# A nanobody interface on a Hyphomicrobiales helix-turn-helix protein

The nanobody covers a largely helical surface of a helix-turn-helix domain-containing protein from Hyphomicrobiales. One helix presents glutamate, asparagine and lysine side chains, another offers alanines and a histidine, and a loop contributes arginine and tryptophan.

Target sequence: MSRQKLFNIFSIKFNHTYHLGVWVNLTSEHLRAARALLRWEQTELANKSGVSKPTVARLEAKPGVISAHGPTIAALRSALEHAGIEFLNDGRPGVRLTPRGEV

Starting nanobody: QVQLVESGGGLVQPGGSLRLSCAASGFTLSEYDMGWFRQDPGKEREFVAALYVPSGNTAYADSVKGRFTISRDNAKNTLYLQMNNPKPEDTAVYYCARYSPTGSEYKPENYDYWGQGTQVTVSS

Predicted starting complex, target first:
């Protein structure tokens, strides 16, 4: 099983994973929009990501690409993606929510 | 066919210990935030504890902090609530629940699946 074939299978199955294979700079606007779609306060994002609430607040307050160490950015991205957020930057930056719930 | 089944409830003396279990089927438990709630007759369900993903962080109601521990066993797809030093005030039906990933995890309305509950009675 080639690495390219395995990557393609995961990319098809998890569309946002394919986008994660290409660097997507997270912005404060991405974080705020994602929280709005999830109806999360900063506290919920902090709890699920393990990033402190003061850090979340600071990163969201400054417009544009968030400035933080890679592990912090990865933690925020991972928590939001686990909740169903997809980050989009294919010429039209945005976020969308794919609900994870099943009956 | 998502299903949550609580077990391990019963009678316990103050200062003792009891471990509740919540067996999950139809989904991978480690992919969802999970919570424990409890309910006295005639009252609203009360938040007890939560386990968050992907961080692995936990949260507890002030009334149980330091005495109760939420944990999980991914191999058994089972959530636990370890109840140490229970008090008569902890007498309730305990429910496990799966968080729907919108809204506050402290509110029962934001959970999409619930177990049937298990009674814990702490003798006075």
């Amino acid at each position: 099983m080639s690495r390219q074939k395995l990557f393609n299978i995961f990319s098809i199955k998890f569309n946002h994973t394919y986008h994660l294979g290409v660097w997507v700079n997270l912005t404060s606007e991405h974080l705020r929009a994602a929280r709005a779609l999830l109806r999360w306060e900063q506290t919920e994002l902090a709890n699920k990501s393990g990033v402190s609430k003061p850090t979340v607040a600071r990163l969201e307050a400054k417009p544009g690409v968030i400035s933080a160490h890679g592990p912090t950015i990865a933690a925020l991205r991972s928590a939001l993606e686990h909740a169903g957020i997809e980050f989009l930057n294919d010429g039209r930056p945005g976020v969308r929510l794919t609900p994870r719930g099943e009956v | 066919q998502v299903q949550l089944v609580e077990s391990g409830g019963g009678l316990v003396q103050p200062g003792g210990s009891l471990r509740l279990s919540c067996a999950a089927s139809g989904f991978t438990l480690s992919e969802y935030d999970m919570g424990w709630f409890r309910q006295d007759p005639g009252k609203e369900r009360e938040f007890v504890a939560a386990l968050y993903v992907p961080s692995g962080n936990t949260a507890y109601a002030d009334s149980v902090k330091g005495r109760f521990t939420i944990s999980r066993d991914n191999a058994k797809n089972t959530l636990y609530l370890q109840m140490n030093n229970p008090k008569p005030e902890d007498t309730a039906v305990y429910y496990c629940a799966r968080y729907s990933p919108t809204g506050s995890e402290y509110k029962p309305e934001n959970y999409d699946y619930w177990g049937q509950g298990t009674q814990v009675t702490v003798s006075s």

Numbering is sequential along each chain and follows no antibody scheme. In the starting design, CDR2 lies against target Asn47 to Ser49 and reaches Ala79 and His82. CDR3 meets target Leu38 to Trp40 and Glu44, while CDR1 forms salt bridges with target Lys48 and Arg100. Each mutant is made from the best design so far and compared with it. All structures and outcomes are computed predictions, untested by experiment.

## CDR2 packing and the CDR3 contact with target Glu44

The first mutant combines Y52G and S104T. Binder Tyr52 hydrogen-bonds to target Asn47 and rests against Asn47 and Lys48, while binder Ser104 hydrogen-bonds to target Glu44. The mutant ranks far worse and has no reliable pose. Losing the aromatic ring is a plausible cause, but its effect cannot be separated from that of S104T.

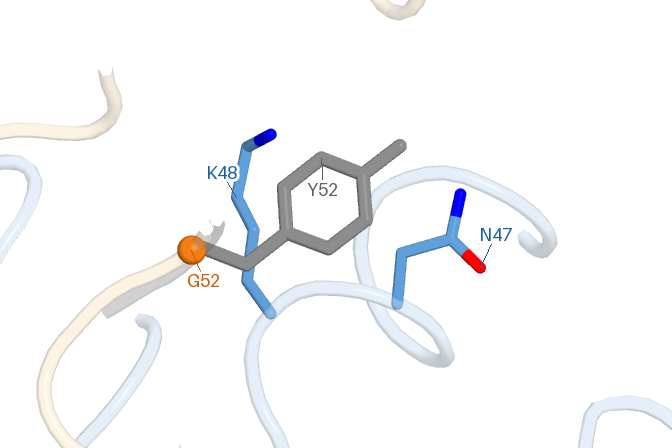
Y52G laid onto the earlier design's pose, with the old side chain in gray, the new residue in orange, and target Asn47 and Lys48 in blue. The close-ups each come from a single predicted structure, whose polar contacts are dashed; the description keeps to bonds found in a majority of the models.

P54W replaces the binder proline that sits against target Ala79 and His82. The predicted effect is negative. No dependable placement emerges; tryptophan may be too bulky here, or the loop may need proline's backbone constraint.

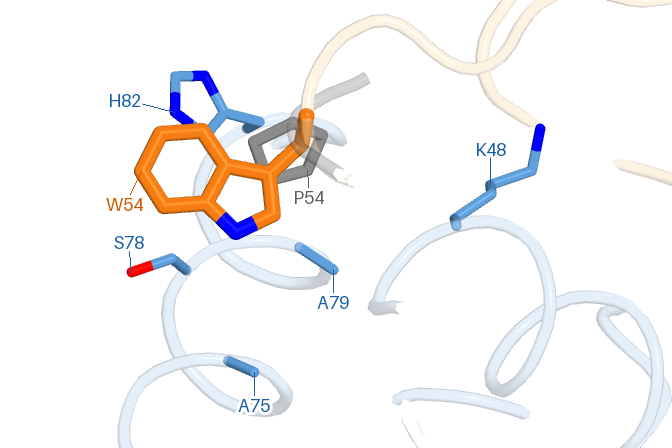
P54W with target Lys48, Ala75, Ser78, Ala79 and His82.

## Around target Arg100 and Asn47

E31N and Y32K change adjacent CDR1 residues. Binder Glu31 forms a salt bridge with target Arg100, which binder Tyr32 only grazes. This mutant ranks better, and both replacements are carried forward. Binder Asn31 lies against target His82 and hydrogen-bonds to it through its own backbone, while binder Asp112 takes up a salt bridge with target Arg100. These gains may outweigh the new proximity of binder Lys32 and Arg98 to that arginine's like charge, although neither replacement can be credited alone.

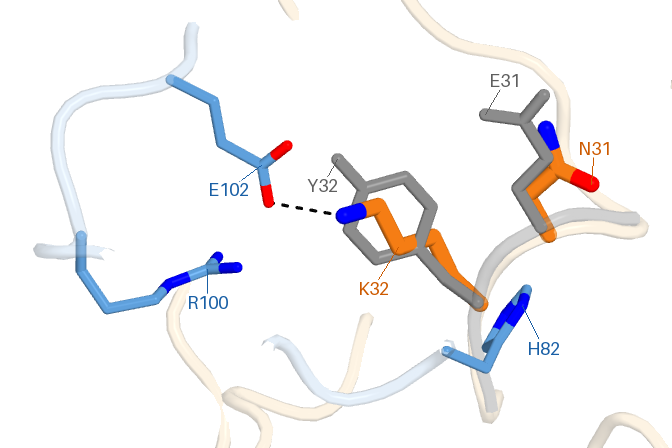
E31N and Y32K with target His82, Arg100 and Glu102.

R98E reverses the charge of binder Arg98, which lies at the base of CDR3 near target Arg100. The predicted effect is strongly negative, and the pose becomes uncertain. Charge pairing alone would favor glutamate, so the arginine may have another role, such as supporting the shape of CDR3.

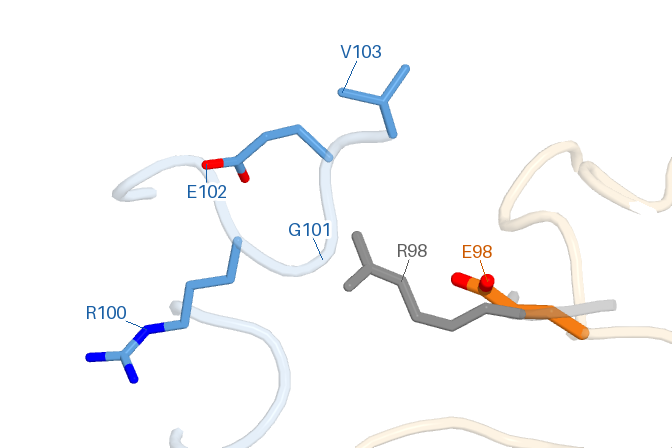
R98E with target Arg100, Gly101, Glu102 and Val103.

The next mutant pairs N31V with N57D. Binder Asn31 contacts target His82, and binder Asn57 hydrogen-bonds to the backbone of target Asn47. It ranks far worse, with no trustworthy set of contacts. Aspartate lacks the amide donor that suits a backbone carbonyl, and branched valine could distort CDR1; either might account for the decline.

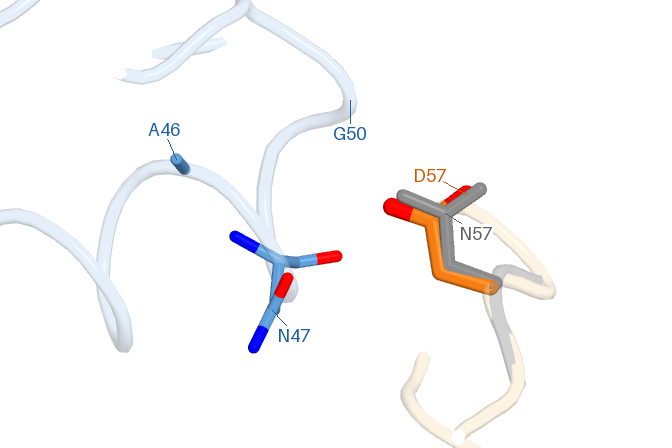
N57D laid onto the earlier design's pose, with target Ala46, Asn47 and Gly50.

R98S puts a small, neutral side chain in place of the binder arginine near target Arg100. The mutant ranks worse. Binder Ser98 makes no consistent target contact, and binder Ser55 loses its packing against target Lys48. Both replacements at position 98 remove a like-charge pairing yet lower the ranking, which suggests that arginine helps organize the binder's loops.

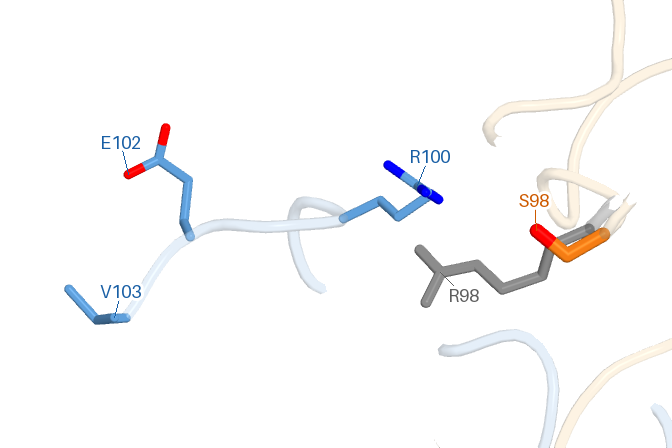
R98S with target Arg100, Glu102 and Val103.

K32N and N57L replace the binder lysine near target Arg100 and the binder asparagine bonded to the backbone of target Asn47. Together they have a large negative predicted effect, leaving the binding geometry unresolved. Leucine's side chain cannot hydrogen-bond, which may matter more than any repulsion relieved at position 32.

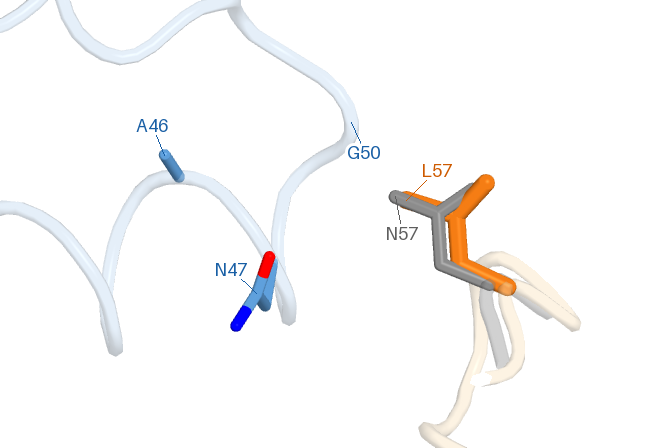
N57L superimposed on the earlier design's pose, with target Ala46, Asn47 and Gly50.

## Loop contacts along the target backbone and helices

T102D and G103T alter the middle of CDR3. Binder Thr102 leans on target Leu38 and hydrogen-bonds to target Arg39, while binder Gly103 shares a main-chain hydrogen bond with that leucine. The pair ranks far worse and cannot be placed with confidence. Aspartate could in principle pair with the arginine, but lost threonine packing or crowding at the glycine position may prevent a close approach.

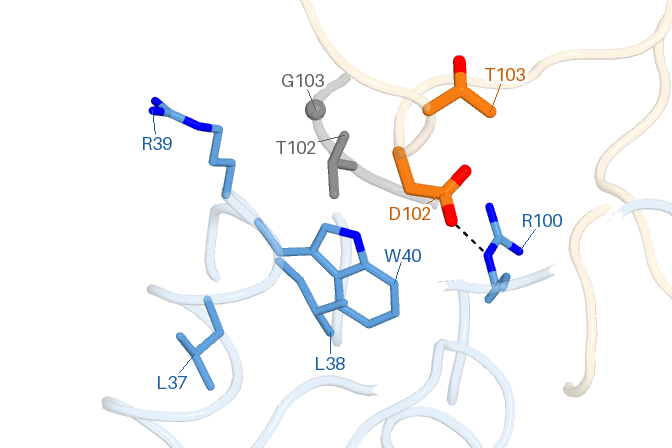
T102D and G103T with target Leu37, Leu38, Arg39, Trp40 and Arg100.

S55E replaces binder Ser55, which hydrogen-bonds to the backbone of target Asn47, pairs main chains with target Lys48, and nestles against target Lys48 and Ser49. The predicted effect is strongly negative, and no clear pose results. A long, acidic side chain probably fits poorly where a short hydroxyl meets the target backbone.

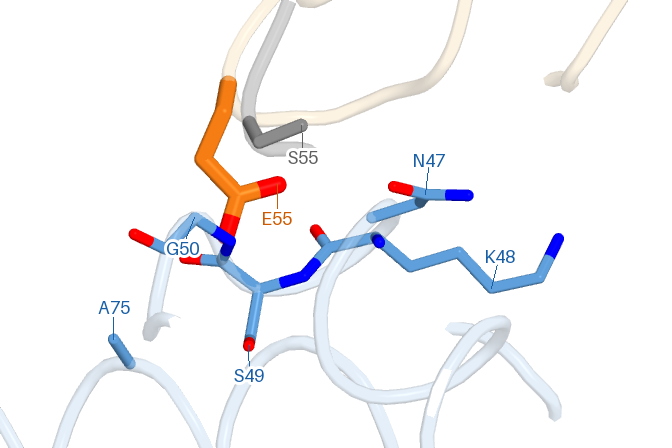
S55E laid onto the earlier design's pose, with target Asn47, Lys48, Ser49, Gly50 and Ala75.

D33E lengthens the binder aspartate that forms a salt bridge with target Lys48, and P54S removes the proline beside target Ala79 and His82. The combined mutant ranks far worse, and its contacts are uncertain. Because charge is conserved, altered salt-bridge geometry or loss of proline's packing and rigidity are the likelier explanations.

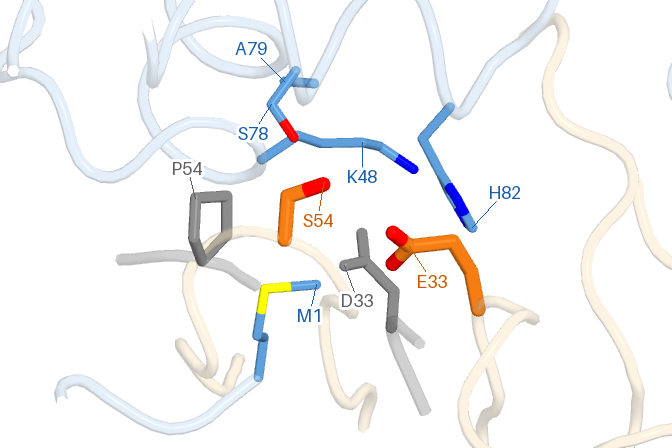
P54S and D33E with target Met1, Lys48, Ser78, Ala79 and His82.

P54I and G103S change the same proline and the binder glycine bonded to the main chain of target Leu38. Their predicted effect is strongly negative, with no settled placement. Aromatic, polar and aliphatic residues at position 54 all appear in poorer mutants, consistent with a preference for proline, although only P54W isolates that position.

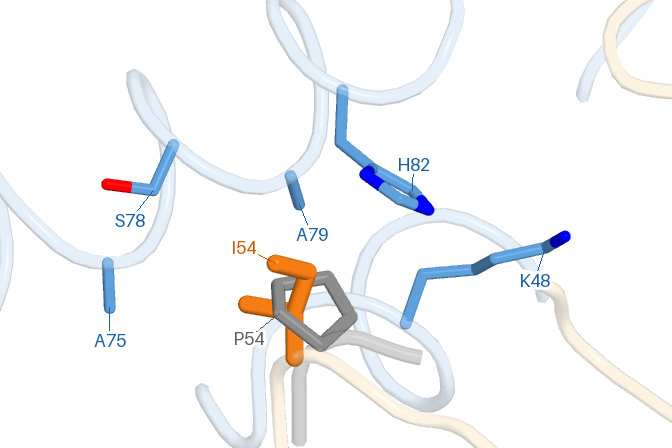
P54I with target Lys48, Ala75, Ser78, Ala79 and His82.

N57R accompanies S104G in the next mutant. Binder Asn57 bonds to the backbone of target Asn47, whereas binder Ser104 now only brushes target Glu44. This combination ranks far worse and yields no reliable complex. Arginine may be too long to reproduce the asparagine's bond, and glycine may loosen CDR3.

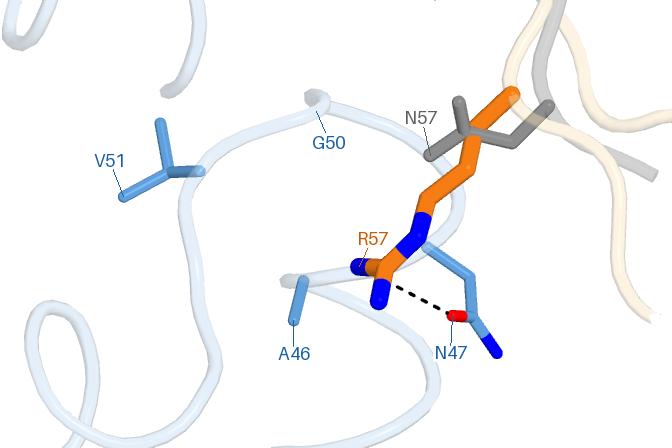
N57R with target Ala46, Asn47, Gly50 and Val51.

Y52H and V53I modify neighbors in CDR2. Binder Tyr52 engages target Asn47 and Lys48, and binder Val53 touches target His82. A large negative effect is predicted, and the new side chains cannot be located confidently. Histidine may fall short of tyrosine's reach, or isoleucine's extra carbon may crowd the loop.

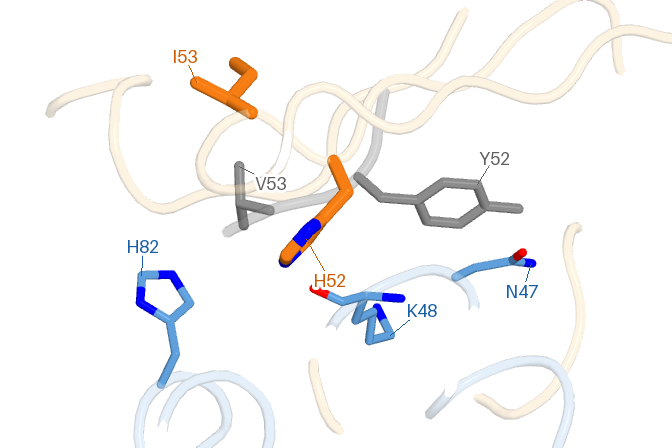
Y52H and V53I laid onto the earlier design's pose, with target Asn47, Lys48 and His82.

## The target surface from Glu44 to Gly50

K32N and S55H replace binder Lys32, near target Arg100, and binder Ser55, against target Asn47 to Ser49. The mutant ranks far worse, without a well-defined pose. An imidazole ring could push CDR2 away from the target backbone, though a contribution from K32N cannot be excluded.

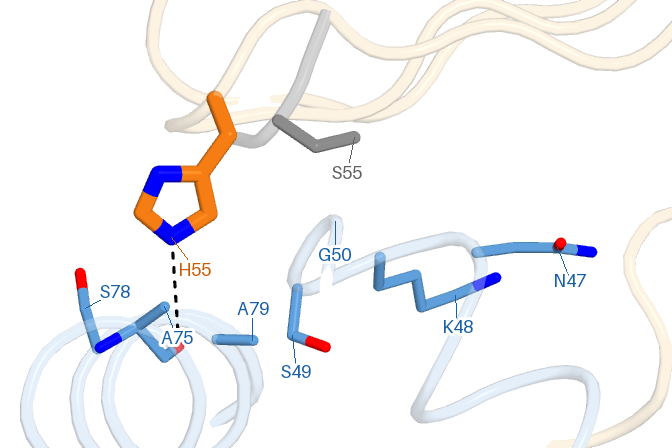
S55H with target Asn47 to Gly50, Ala75, Ser78 and Ala79.

S104Y introduces an aromatic ring where binder Ser104 makes only marginal contact with target Glu44. The predicted effect is strongly negative, and the binder's position becomes doubtful. The serine's slight contact does not explain so large a change; the loop itself may not accommodate tyrosine.

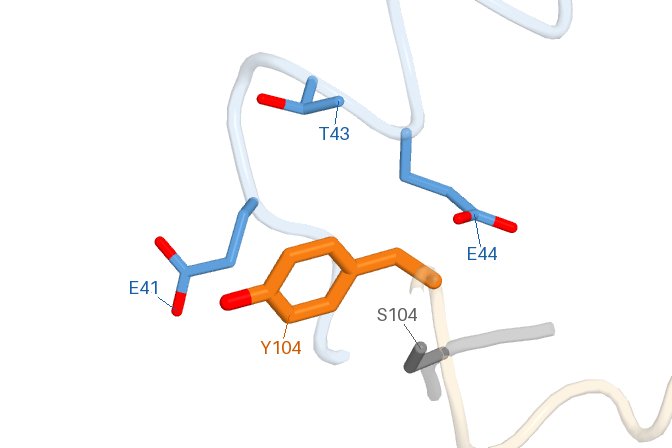
S104Y with target Glu41, Thr43 and Glu44.

S55T retains the hydroxyl with which binder Ser55 bonds to the backbone of target Asn47 and adds a methyl group. It ranks far worse, and no convincing pose is found. Alongside the glutamate and histidine mutants, this suggests that the site has little room for anything larger than serine.

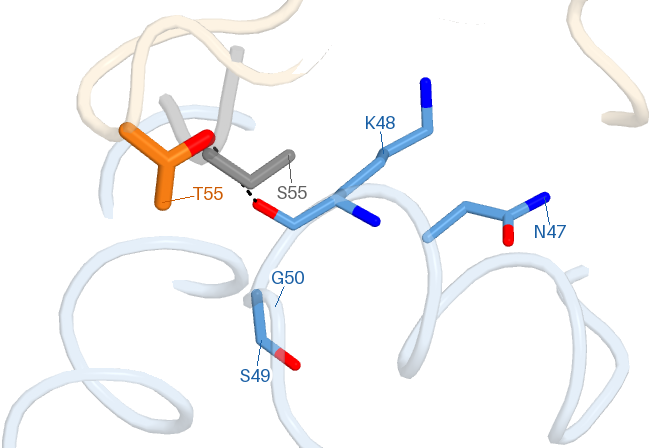
S55T with target Asn47, Lys48, Ser49 and Gly50.

E105S replaces binder Glu105, whose negative charge lies close to that of target Glu44. The predicted effect is positive, and the replacement is kept. Binder Ser105 hydrogen-bonds to that glutamate through both its side chain and its backbone, and binder Asp33 gains packing against target Lys48. Elsewhere, target Arg100 loses its salt bridge with binder Asp112 and its proximity to binder Arg98. Exchanging repulsion for hydrogen bonding probably explains the gain.

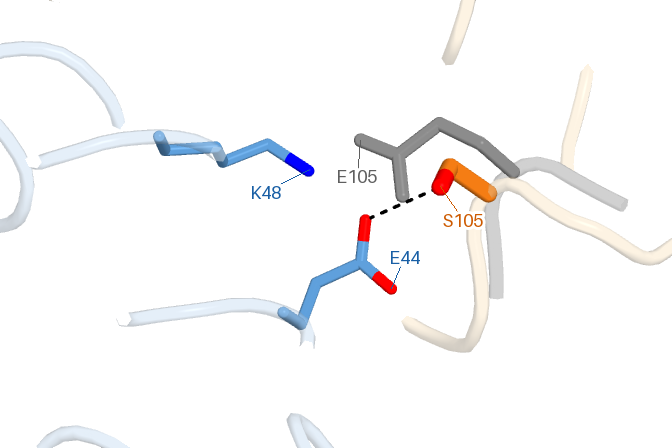
E105S with target Glu44 and Lys48.

## The whole interface

The best design overall carries E31N, Y32K and E105S. It ranks far better than the starting nanobody, and its interface is predicted with moderate confidence.

Final sequence: QVQLVESGGGLVQPGGSLRLSCAASGFTLSNKDMGWFRQDPGKEREFVAALYVPSGNTAYADSVKGRFTISRDNAKNTLYLQMNNPKPEDTAVYYCARYSPTGSSYKPENYDYWGQGTQVTVSS

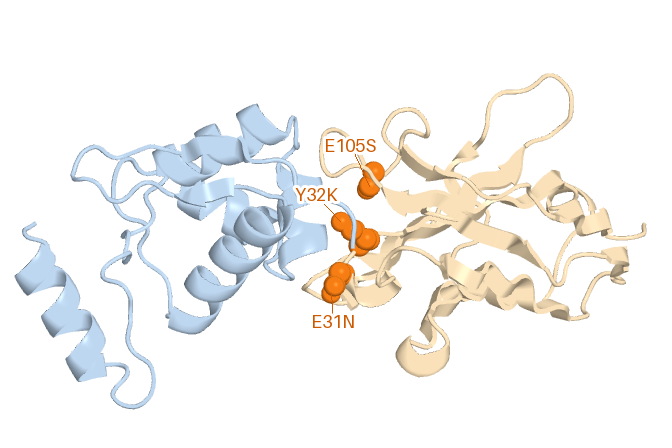
The final complex, with the target in pale blue, the binder in pale orange, and side chains that differ from the start as orange spheres.

The predictions favor a binder that fits closely around target Asn47 and Lys48. On the binder, this calls for a hydrogen-bonding aromatic at Tyr52, a small hydroxyl residue at Ser55, an amide at Asn57 and a short acid at Asp33, supported by Tyr99 and Tyr106. Binder Asn31, Val53 and a compact, rigid Pro54 cover the helix bearing target His82. Of these positions, only 54 and 55 are tested singly, so the other preferences are less certain.

In CDR3, the favored design has Tyr99 and the Pro101 backbone bonded to target Trp40, and Thr102 and Gly103 close against target Leu38. A small, neutral hydrogen-bond donor at binder position 105 suits target Glu44, and binder Arg98 is best retained even without a direct contact. The predictions disfavor added bulk at binder positions 54, 55 and 104, changes likely to disturb hydrogen bonds to the target backbone, and an acidic side chain facing target Glu44.